Client: The target is a peptidase C39-like domain-containing protein from Burkholderiaceae.

Target sequence: MLIRKFHPALRLGQQPVVSTTGNPLFSRQGHWDGGSTLHCVAMALALLGKLTDPVYLPYHGCGPEQNFWDDAWPHYLNGMTLPELASFIAELNLGVRPSTCTASGQDLLRFVQRELDAGWPVIIGWQQRHLVKWRAALVVGIEGRQSSRVFDTQALLLIDPAGNEPGLAGFNARLARHNDTQFRYQSPSTSRGVKLLCGVSIRNVVSANVDA

Starting minibinder: DEIMLDLVRLKKVAKAVVKALKNTSDKKVRRKHRKNLRELRKALKKLEKDAGPEHLQVIKEIREVLAEGDN

A model of the two together, with the target as the first chain:
């Protein structure tokens, strides 16, 4: 039987919302090709309760959302490498830290499943054929088959900030495993073969500065 | 209004790039940010094609910010 598992802080409905606030999760990238990682970090921080509203609006005053985007805007055009993204997350001063995986194929899927099962949002990165830049989306769920004690992940369920607003399904794209080594990016408007590059989870830091 | 949201974001990015350009003398960093100014001008021109009268003031403000980067 095919089973879908969503991040525990996501609530489905007319659109995906953060369960504790009821605020929309989707942070739309629009026509800006280089901004996907930053929108993914904003959405991940909202799932962790570190931002109330992951969408920057023109009339926001001061606060953690404006502080986040002030740090983010210098990177918006060019995006970031994986090490730069990890450093950006670590330096936010929001009580979070990154965990990265550059393994391929099945090991990357195991990383994503493990991190989501622990409650940590995951940013997945892939490269389209013939393109230099990699793209990112937030993994909001996994889809697969449970067989005995093994969950066989068949797709990652995404909120892609470059995509259309997600609706009742809670995602706007899928990274589907075509076979053991091949993946396809799927949305209502496109289906293309892709190379998965990396995953970055964002974890809460538990303070351990006791008796140091 | 999606066009207005994209223009507001473009203005924020333009300000960040111009600020970065003013705060460094490193030739490699300055070259990177001058390339960024060129990309911002391309993005603005693309948005202007779909813009209406309500967008003209923010477009003017973006042009003024980008002009500061030429100094």
């Amino acid at each position: 039987m095919l089973i879908r598992k969503f991040h525990p802080a996501l609530r489905l409905g007319q659109q995906p919302v953060v369960s504790t606030t009821g605020n929309p999760l989707f942070s739309r990238q629009g026509h800006w090709d280089g901004g996907s990682t930053l929108h993914c970090v904003a959405m991940a921080l909202a799932l962790l309760g570190k931002l109330t509203d992951p969408v920057y609006l023109p009339y926001h005053g001061c606060g953690p959302e404006q502080n986040f985007w002030d740090d983010a805007w210098p990177h918006y055009l060019n995006g970031m490498t994986l090490p730069e993204l990890a450093s950006f997350i670590a330096e936010l001063n929001l009580g979070v830290r990154p965990s990265t995986c550059t393994a391929s194929g099945q090991d990357l899927l195991r990383f994503v499943q493990r991190e989501l099962d622990a409650g940590w949002p995951v940013i997945i990165g892939w490269q389209q054929r013939h393109l230099v830049k990699w793209r990112a989306a937030l993994v909001v769920g996994i889809e697969g088959r449970q067989s005995s004690r093994v969950f066989d992940t068949q797709a990652l369920l995404l909120i892609d900030p470059a995509g259309n607003e997600p609706g009742l399904a809670g995602f706007n794209a899928r990274l589907a495993r075509h076979n053991d080594t091949q993946f396809r990016y799927q949305s209502p408007s496109t289906s293309r073969g892709v190379k998965l590059l990396c995953g970055v989870s964002i974890r809460n830091v538990v303070s351990a500065n006791v008796d140091a | 209004d999606e066009i207005m949201l994209d223009l507001v974001r473009l203005k924020k990015v333009a300000k960040a790039v111009v600020k970065a350009l003013k705060n460094t003398s490193d030739k490699k960093v300055r070259r990177k940010h001058r390339k960024n100014l060129r990309e911002l001008r391309k993005a603005l021109k693309k948005l202007e094609k779909d813009a209406g009268p309500e967008h003209l003031q923010v477009i003017k403000e973006i042009r003024e910010v980008l002009a500061e980067g030429d100094n």

Consultant: Every structure and change in binding discussed here is predicted, not measured.

Client: The starting design is the first template. In its second helix, L40 rests against target L77 and A43 against target W32. Is the variant with L40F and A43F a tighter or looser binder?

Consultant: Neither; predicted affinity is about level, so the template stays. F40 keeps target L77, while F43 reaches both W32 and L77. The binder shifts, bringing its D6 against the target's G30 to W32 loop and taking its N36 off L77, so gains and losses may cancel.

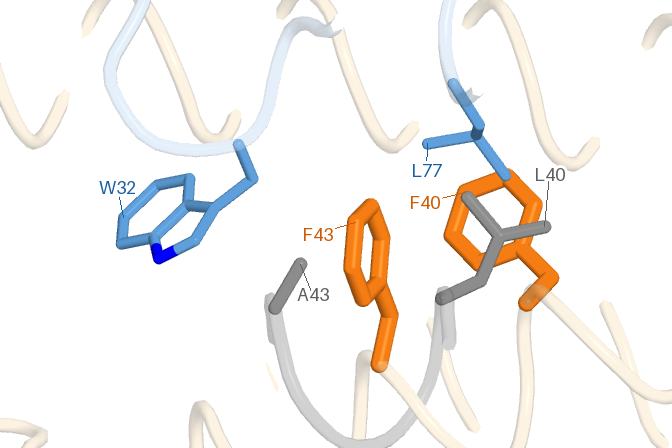
A43F and L40F beside target W32 and L77, with old side chains gray, new ones orange and target residues blue. The close-ups each come from a single predicted structure, whose polar contacts are dashed; some don't hold up in repeat predictions, and the text doesn't count them.

Client: In the first helix, V8 touches target P58, while R9 hydrogen-bonds to the target's R28 backbone and lies against W73. Would V8I with R9D help or hurt?

Consultant: Hurt, by prediction. The variant has no reliable placement, so its contacts are unknown. Aspartate reverses arginine's charge and cannot donate the same hydrogen bond, a plausible cost, though I8 may contribute.

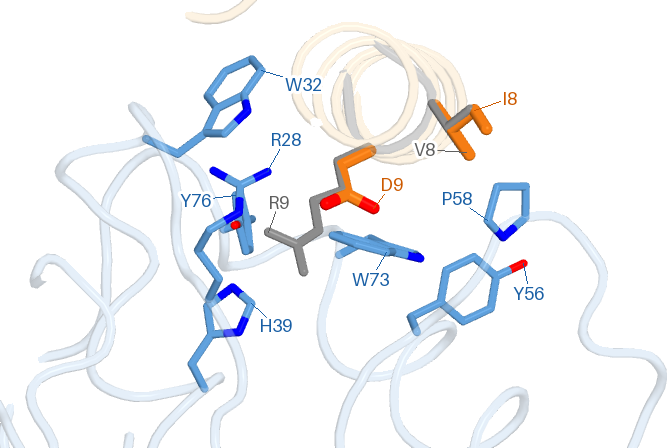
R9D and V8I laid onto the template's pose, near target R28, P58 and W73.

Client: Binder D6 grazes target G30 and H31, and binder K12 lies against target Y56 and W73. How do you rate D6Y with K12I?

Consultant: Harmful to predicted binding, most likely. Y6 meets target G30, and I12 meets L57 instead. Despite some gains elsewhere, binder R9 loses target W73 and binder A16 loses P74, which suggests a poorer fit along that target helix.

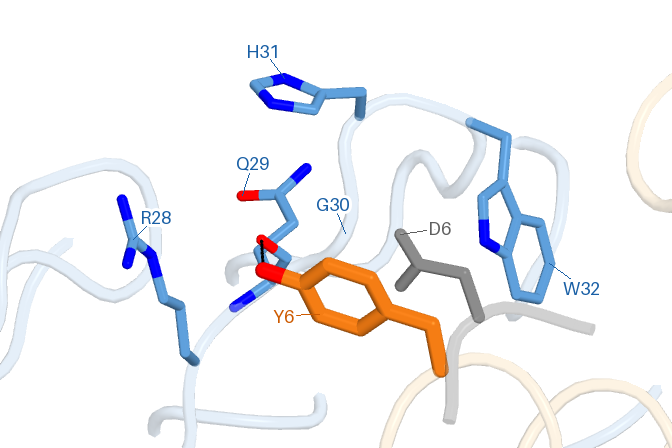
D6Y beside the target loop from R28 to W32.

Client: What would you expect from D6Q with L10V? Binder D6 only skims that loop, and L10 touches target W32.

Consultant: Expect stronger binding, probably, so both replacements enter the template. Q6 has no consistent contact here, and V10 still touches target W32. The contacts don't explain the gain; removing a charge or trimming bulk beside the tryptophan might help.

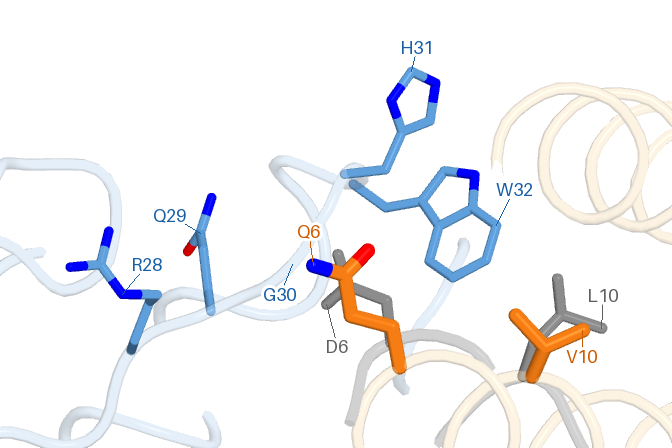
D6Q and L10V near target G30, H31 and W32.

Client: Binder K12 touches target Y56 and W73, and A16 sits against target W73 and P74. Is the variant with K12R and A16L stronger or weaker than the template?

Consultant: Far weaker, as modelled. R12 keeps target W73, hydrogen-bonds to Y56 and forms a salt bridge with D70, while L16 touches only W73. Losing P74 may matter, and polar bonds near the surface often barely repay the water they displace.

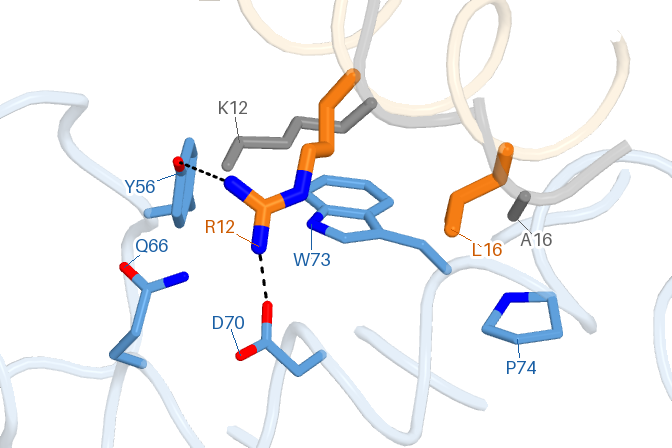
K12R and A16L with target Y56, D70, W73 and P74.

Client: Binder K32 leans on target N78, and K46 brushes target H31. Do K32S and K46S make binding tighter or looser?

Consultant: Neither; computed affinity roughly matches the template, which stays. S32 scarcely reaches target N78, and S46 has no regular partner. Both lysines seem peripheral to the interface.

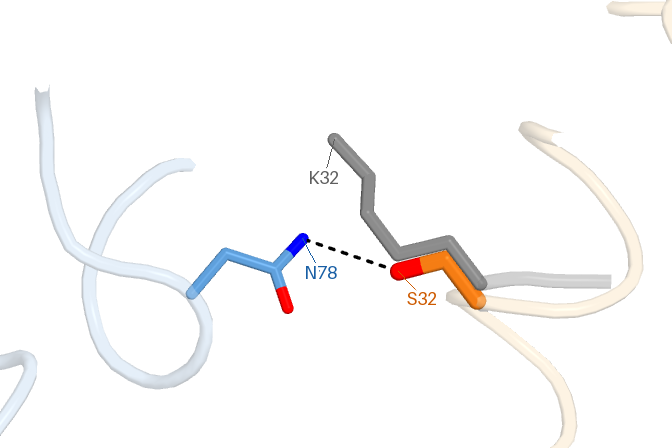
K32S beside target N78.

Client: Would L5M with A43G help or hurt? Binder L5 just reaches target Y56, and A43 rests on target W32.

Consultant: Hurt, the predictions say. M5 spreads over target Y56, L57 and P58, but G43 nearly loses W32. Binder R9 also loses its bond to target R28, and binder K12 leaves Y56. Glycine removes a packing methyl group and tends to destabilize helices, which may outweigh methionine's reach.

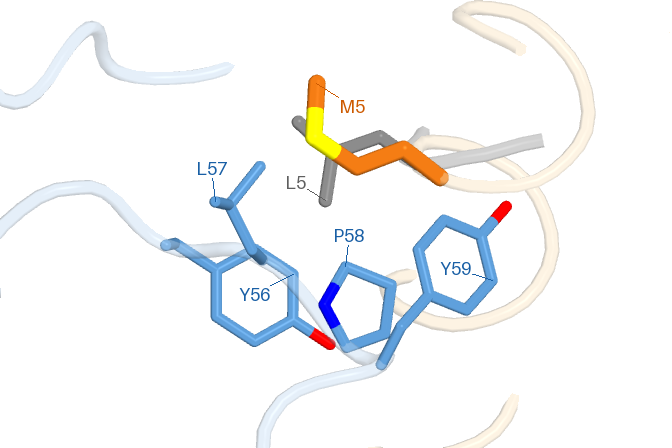
L5M beside target Y56, L57, P58 and Y59.

Client: Binder E39 grazes target W32, and L40 now touches target W32 and L77. Rate E39L with L40I.

Consultant: Most likely harmful to modelled binding. Both positions keep the same contacts, leaving the loss unexplained. Isoleucine branches closer to the backbone and may suit this helix less well, but its effect is not isolated.

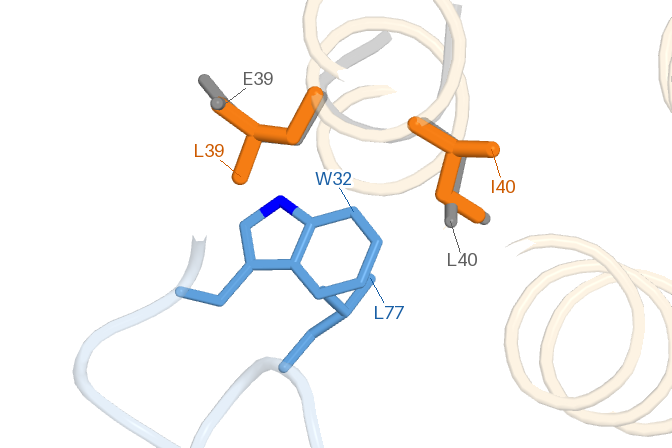
L40I and E39L with target W32 and L77.

Client: Binder R9 bonds to target R28 and touches W73; binder N36 touches target L77 and hydrogen-bonds to N78. What should I expect from R9W with N36L?

Consultant: Expect roughly unchanged binding, so neither is kept. The binder repositions, with W9 among target H39, L57, P58, W69 and Y76, and L36 on W73 and L77. That new packing may only offset the lost hydrogen bonds and the departure of binder K12 and V13 from target W73.

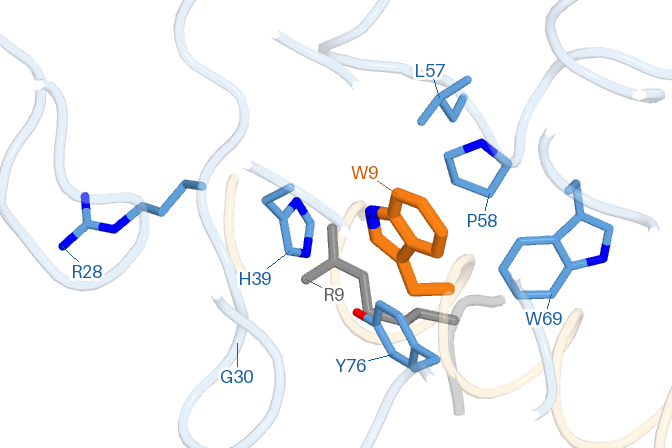
R9W among target H39, L57, P58, W69 and Y76.

Client: Is the variant with K12M and L40F stronger or weaker? Binder K12 contacts target Y56 and W73, and L40 contacts target W32 and L77.

Consultant: Much weaker, in prediction. M12 retains only target W73, while F40 keeps both partners. The contacts don't account for so large a drop. Phenylalanine might crowd this site, but it is tolerated alongside A43F, so any penalty would depend on context.

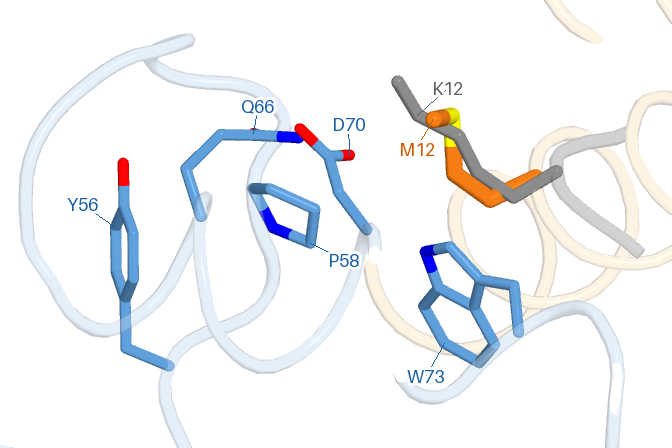
K12M near target Y56, D70 and W73.

Client: Binder L5 skims target Y56, and V8 sits on target P58. Is binding tighter or looser with L5A and V8F?

Consultant: Far looser, as computed. A5 touches target Y56, and F8 covers P58 and Y59. However, binder R9 and K12 both lose target W73, and K12 loses Y56 too. Redistributing bulk here may tip the first helix away from W73.

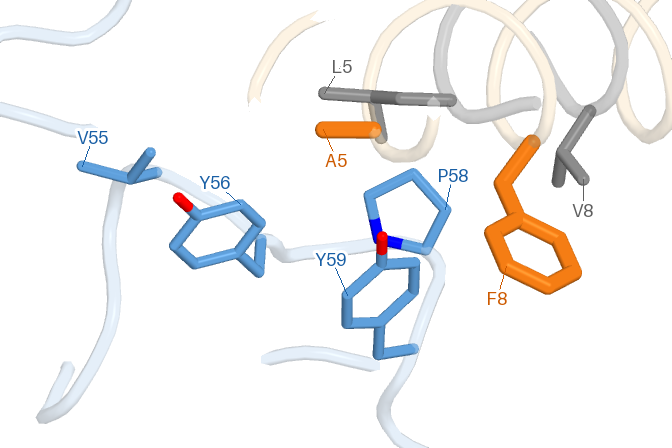
V8F and L5A with target V55, Y56, P58 and Y59.

Client: Would K12M with A16Y help or hurt? Binder K12 still lies on target Y56 and W73, and A16 on target W73 and P74.

Consultant: Help, by prediction, and both join the template. M12 touches target W73 and Y16 rests on P74. Binder L5 gains target L57 and binder E39 gains L77, though binder L40 loses W32. Aromatic rings pair well with proline, a plausible reason for the gain. Since K12M fares badly with L40F, its partner replacement evidently matters.

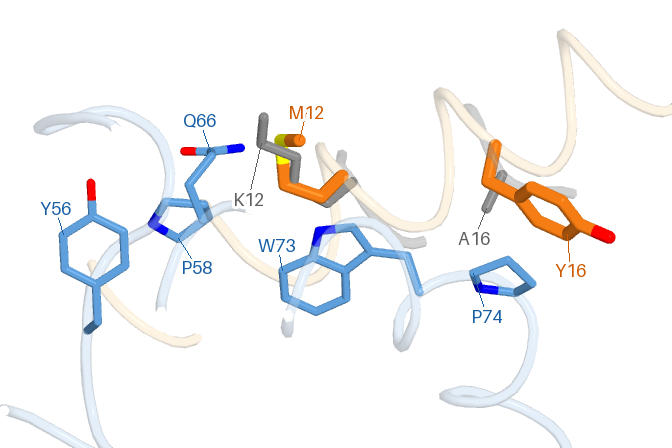
K12M and A16Y with target Y56, W73 and P74.

Client: Binder V10 touches target W32, and Y16 touches target P74. How do you rate V10L with Y16L?

Consultant: Very harmful to predicted binding. L10 keeps target W32, but binder Q6 and R9 lose the contacts they make with it in this template. L16 meets target W73 instead of P74. Both variants carrying L16 miss P74 and fall sharply, suggesting a poor fit, though neither isolates it.

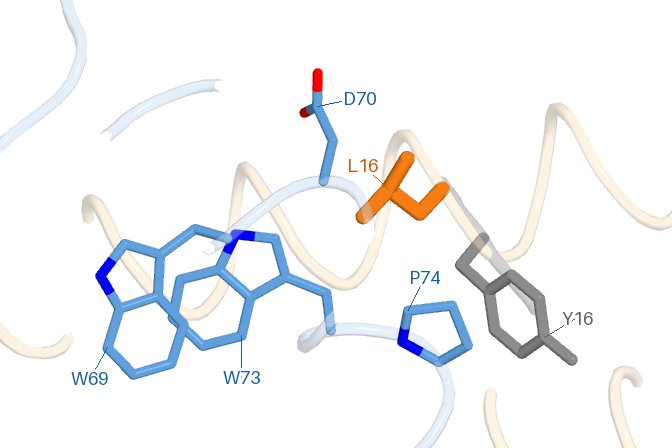
Y16L near target W69, D70, W73 and P74.

Client: In the template, Q6 hydrogen-bonds to target W32, and M12 lies on target W73. What would you expect from Q6W with M12L?

Consultant: Expect much weaker binding, likely. W6 lies on target G30 without that bond, L12 keeps W73, and binder R9 loses W32. A bulky ring may disturb the fit at this loop, or leucine may adapt less well than flexible methionine.

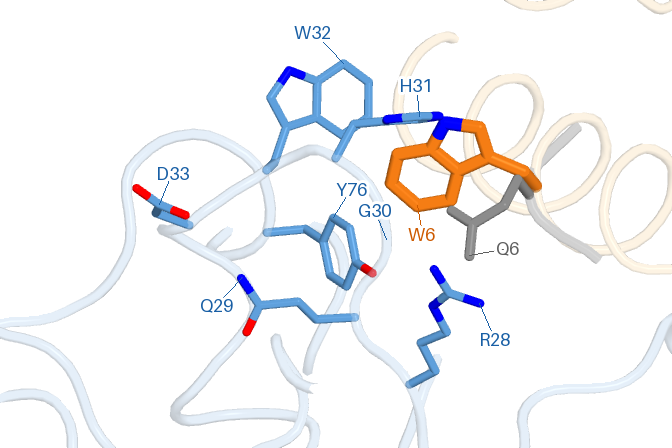
Q6W beside target G30, H31 and W32.

Client: Binder L5 now touches target V55 and L57, and Q6 has its bond to target W32. Is the variant with L5A and Q6V stronger or weaker?

Consultant: Far weaker in the prediction, with no dependable pose to inspect. Alanine shortens a hydrophobic side chain and valine cannot make glutamine's hydrogen bond, so this end of the helix may lose its footing.

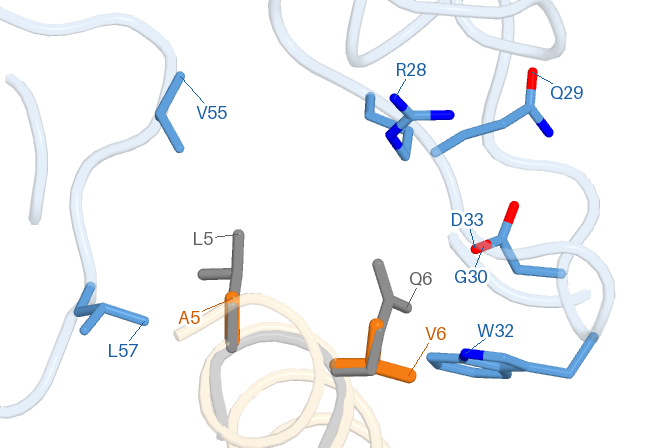
Q6V and L5A laid onto the template's pose, near target W32, V55 and L57.

Client: Binder V17 has no consistent target contact, and E39 rests on target L77. Do V17H and E39R make a tighter or looser binder?

Consultant: Tighter, as modelled, and the template takes both. H17 only brushes target L77, whereas R39 lies against it and hydrogen-bonds to its backbone and to N78. Binder V13 and L40 gain packing too, although binder N36 loses its bond to target N78. Arginine's reach and hydrogen-bond donors offer a likely explanation, but H17 may share the credit.

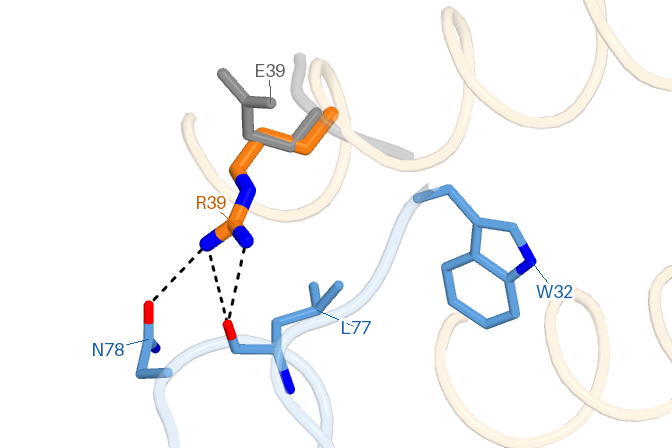
E39R with target W32, L77 and N78.

Client: Would R9V with K32R help or hurt? Binder R9 bonds to the target's R28 backbone and touches W32 and W73, while K32 grazes target N78.

Consultant: Hurt, by prediction. V9 touches target W73 and Y76, R32 finds no lasting partner, and binder Q6 loses its bond to target W32. Valine probably lacks the length and polar tip needed to link the target's loop and helix.

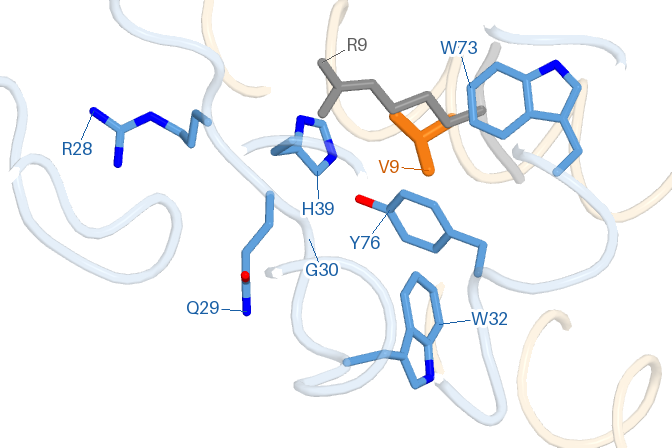
R9V near target R28, W32, W73 and Y76.

Client: Binder M12 lies on target W73, and H17 skims target L77. Rate M12R with H17V.

Consultant: Harmful to computed binding, most likely. R12 keeps target W73 and forms a salt bridge with D70, while V17 still skims L77. The bond to target N78 passes from binder R39 back to N36. Both variants with R12 lose ground, suggesting that the salt bridge offers little, though each carries another replacement.

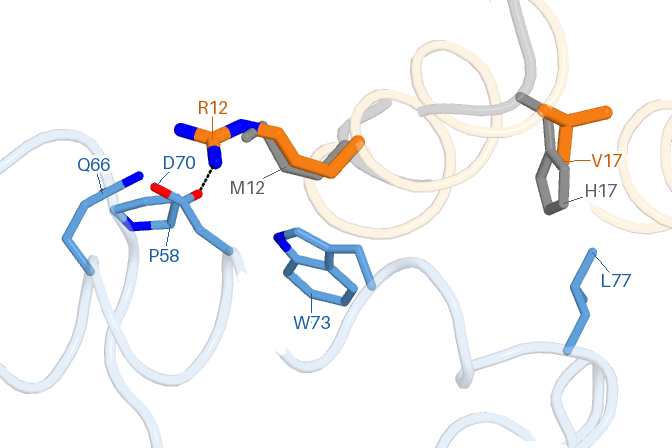
M12R and H17V with target D70, W73 and L77.

Client: Which design comes out best overall?

Consultant: The one carrying D6Q, L10V, K12M, A16Y, V17H and E39R. It is predicted to bind far better than the start, with a confidently modelled interface.

Its sequence: DEIMLQLVRVKMVAKYHVKALKNTSDKKVRRKHRKNLRRLRKALKKLEKDAGPEHLQVIKEIREVLAEGDN

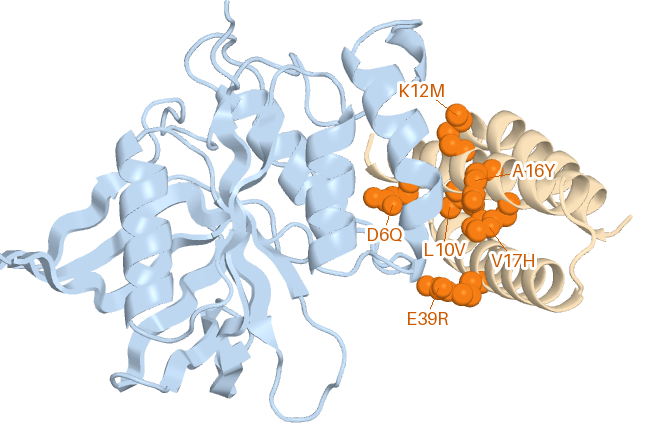
The final complex, with the target pale blue, the binder pale orange and side chains that differ from the start as orange spheres.

Client: What does this target want from a binder?

Consultant: The predictions favor hydrophobic packing on target W32, W73, P74 and L77, supported by hydrogen bonds. On the binder's first helix, that means compact V10 at W32, flexible M12 at W73, V13 against W73, Y76 and L77, and aromatic Y16 over W73 and P74. Binder L5 and V8 extend the packing to target V55 and P58. Polar Q6 bonds to target W32, and long R9 reaches the target's R28 backbone.

On the second helix, they favor R39 bonding to target L77 and N78, with binder N36 against L77, aliphatic L40 across W32 and L77, and small A43 against W32. Binder positions 32 and 46 seem to matter little.

They disfavor variants with alanine at binder position 5, an aromatic residue or valine at 6, aspartate or valine at 9, arginine at 12, leucine at 16 or glycine at 43. Because the replacements come in pairs, these individual preferences are inferences. Avoid adding contacts at the expense of the existing hold on target W32, W73 and P74, since that trade often lowers predicted binding.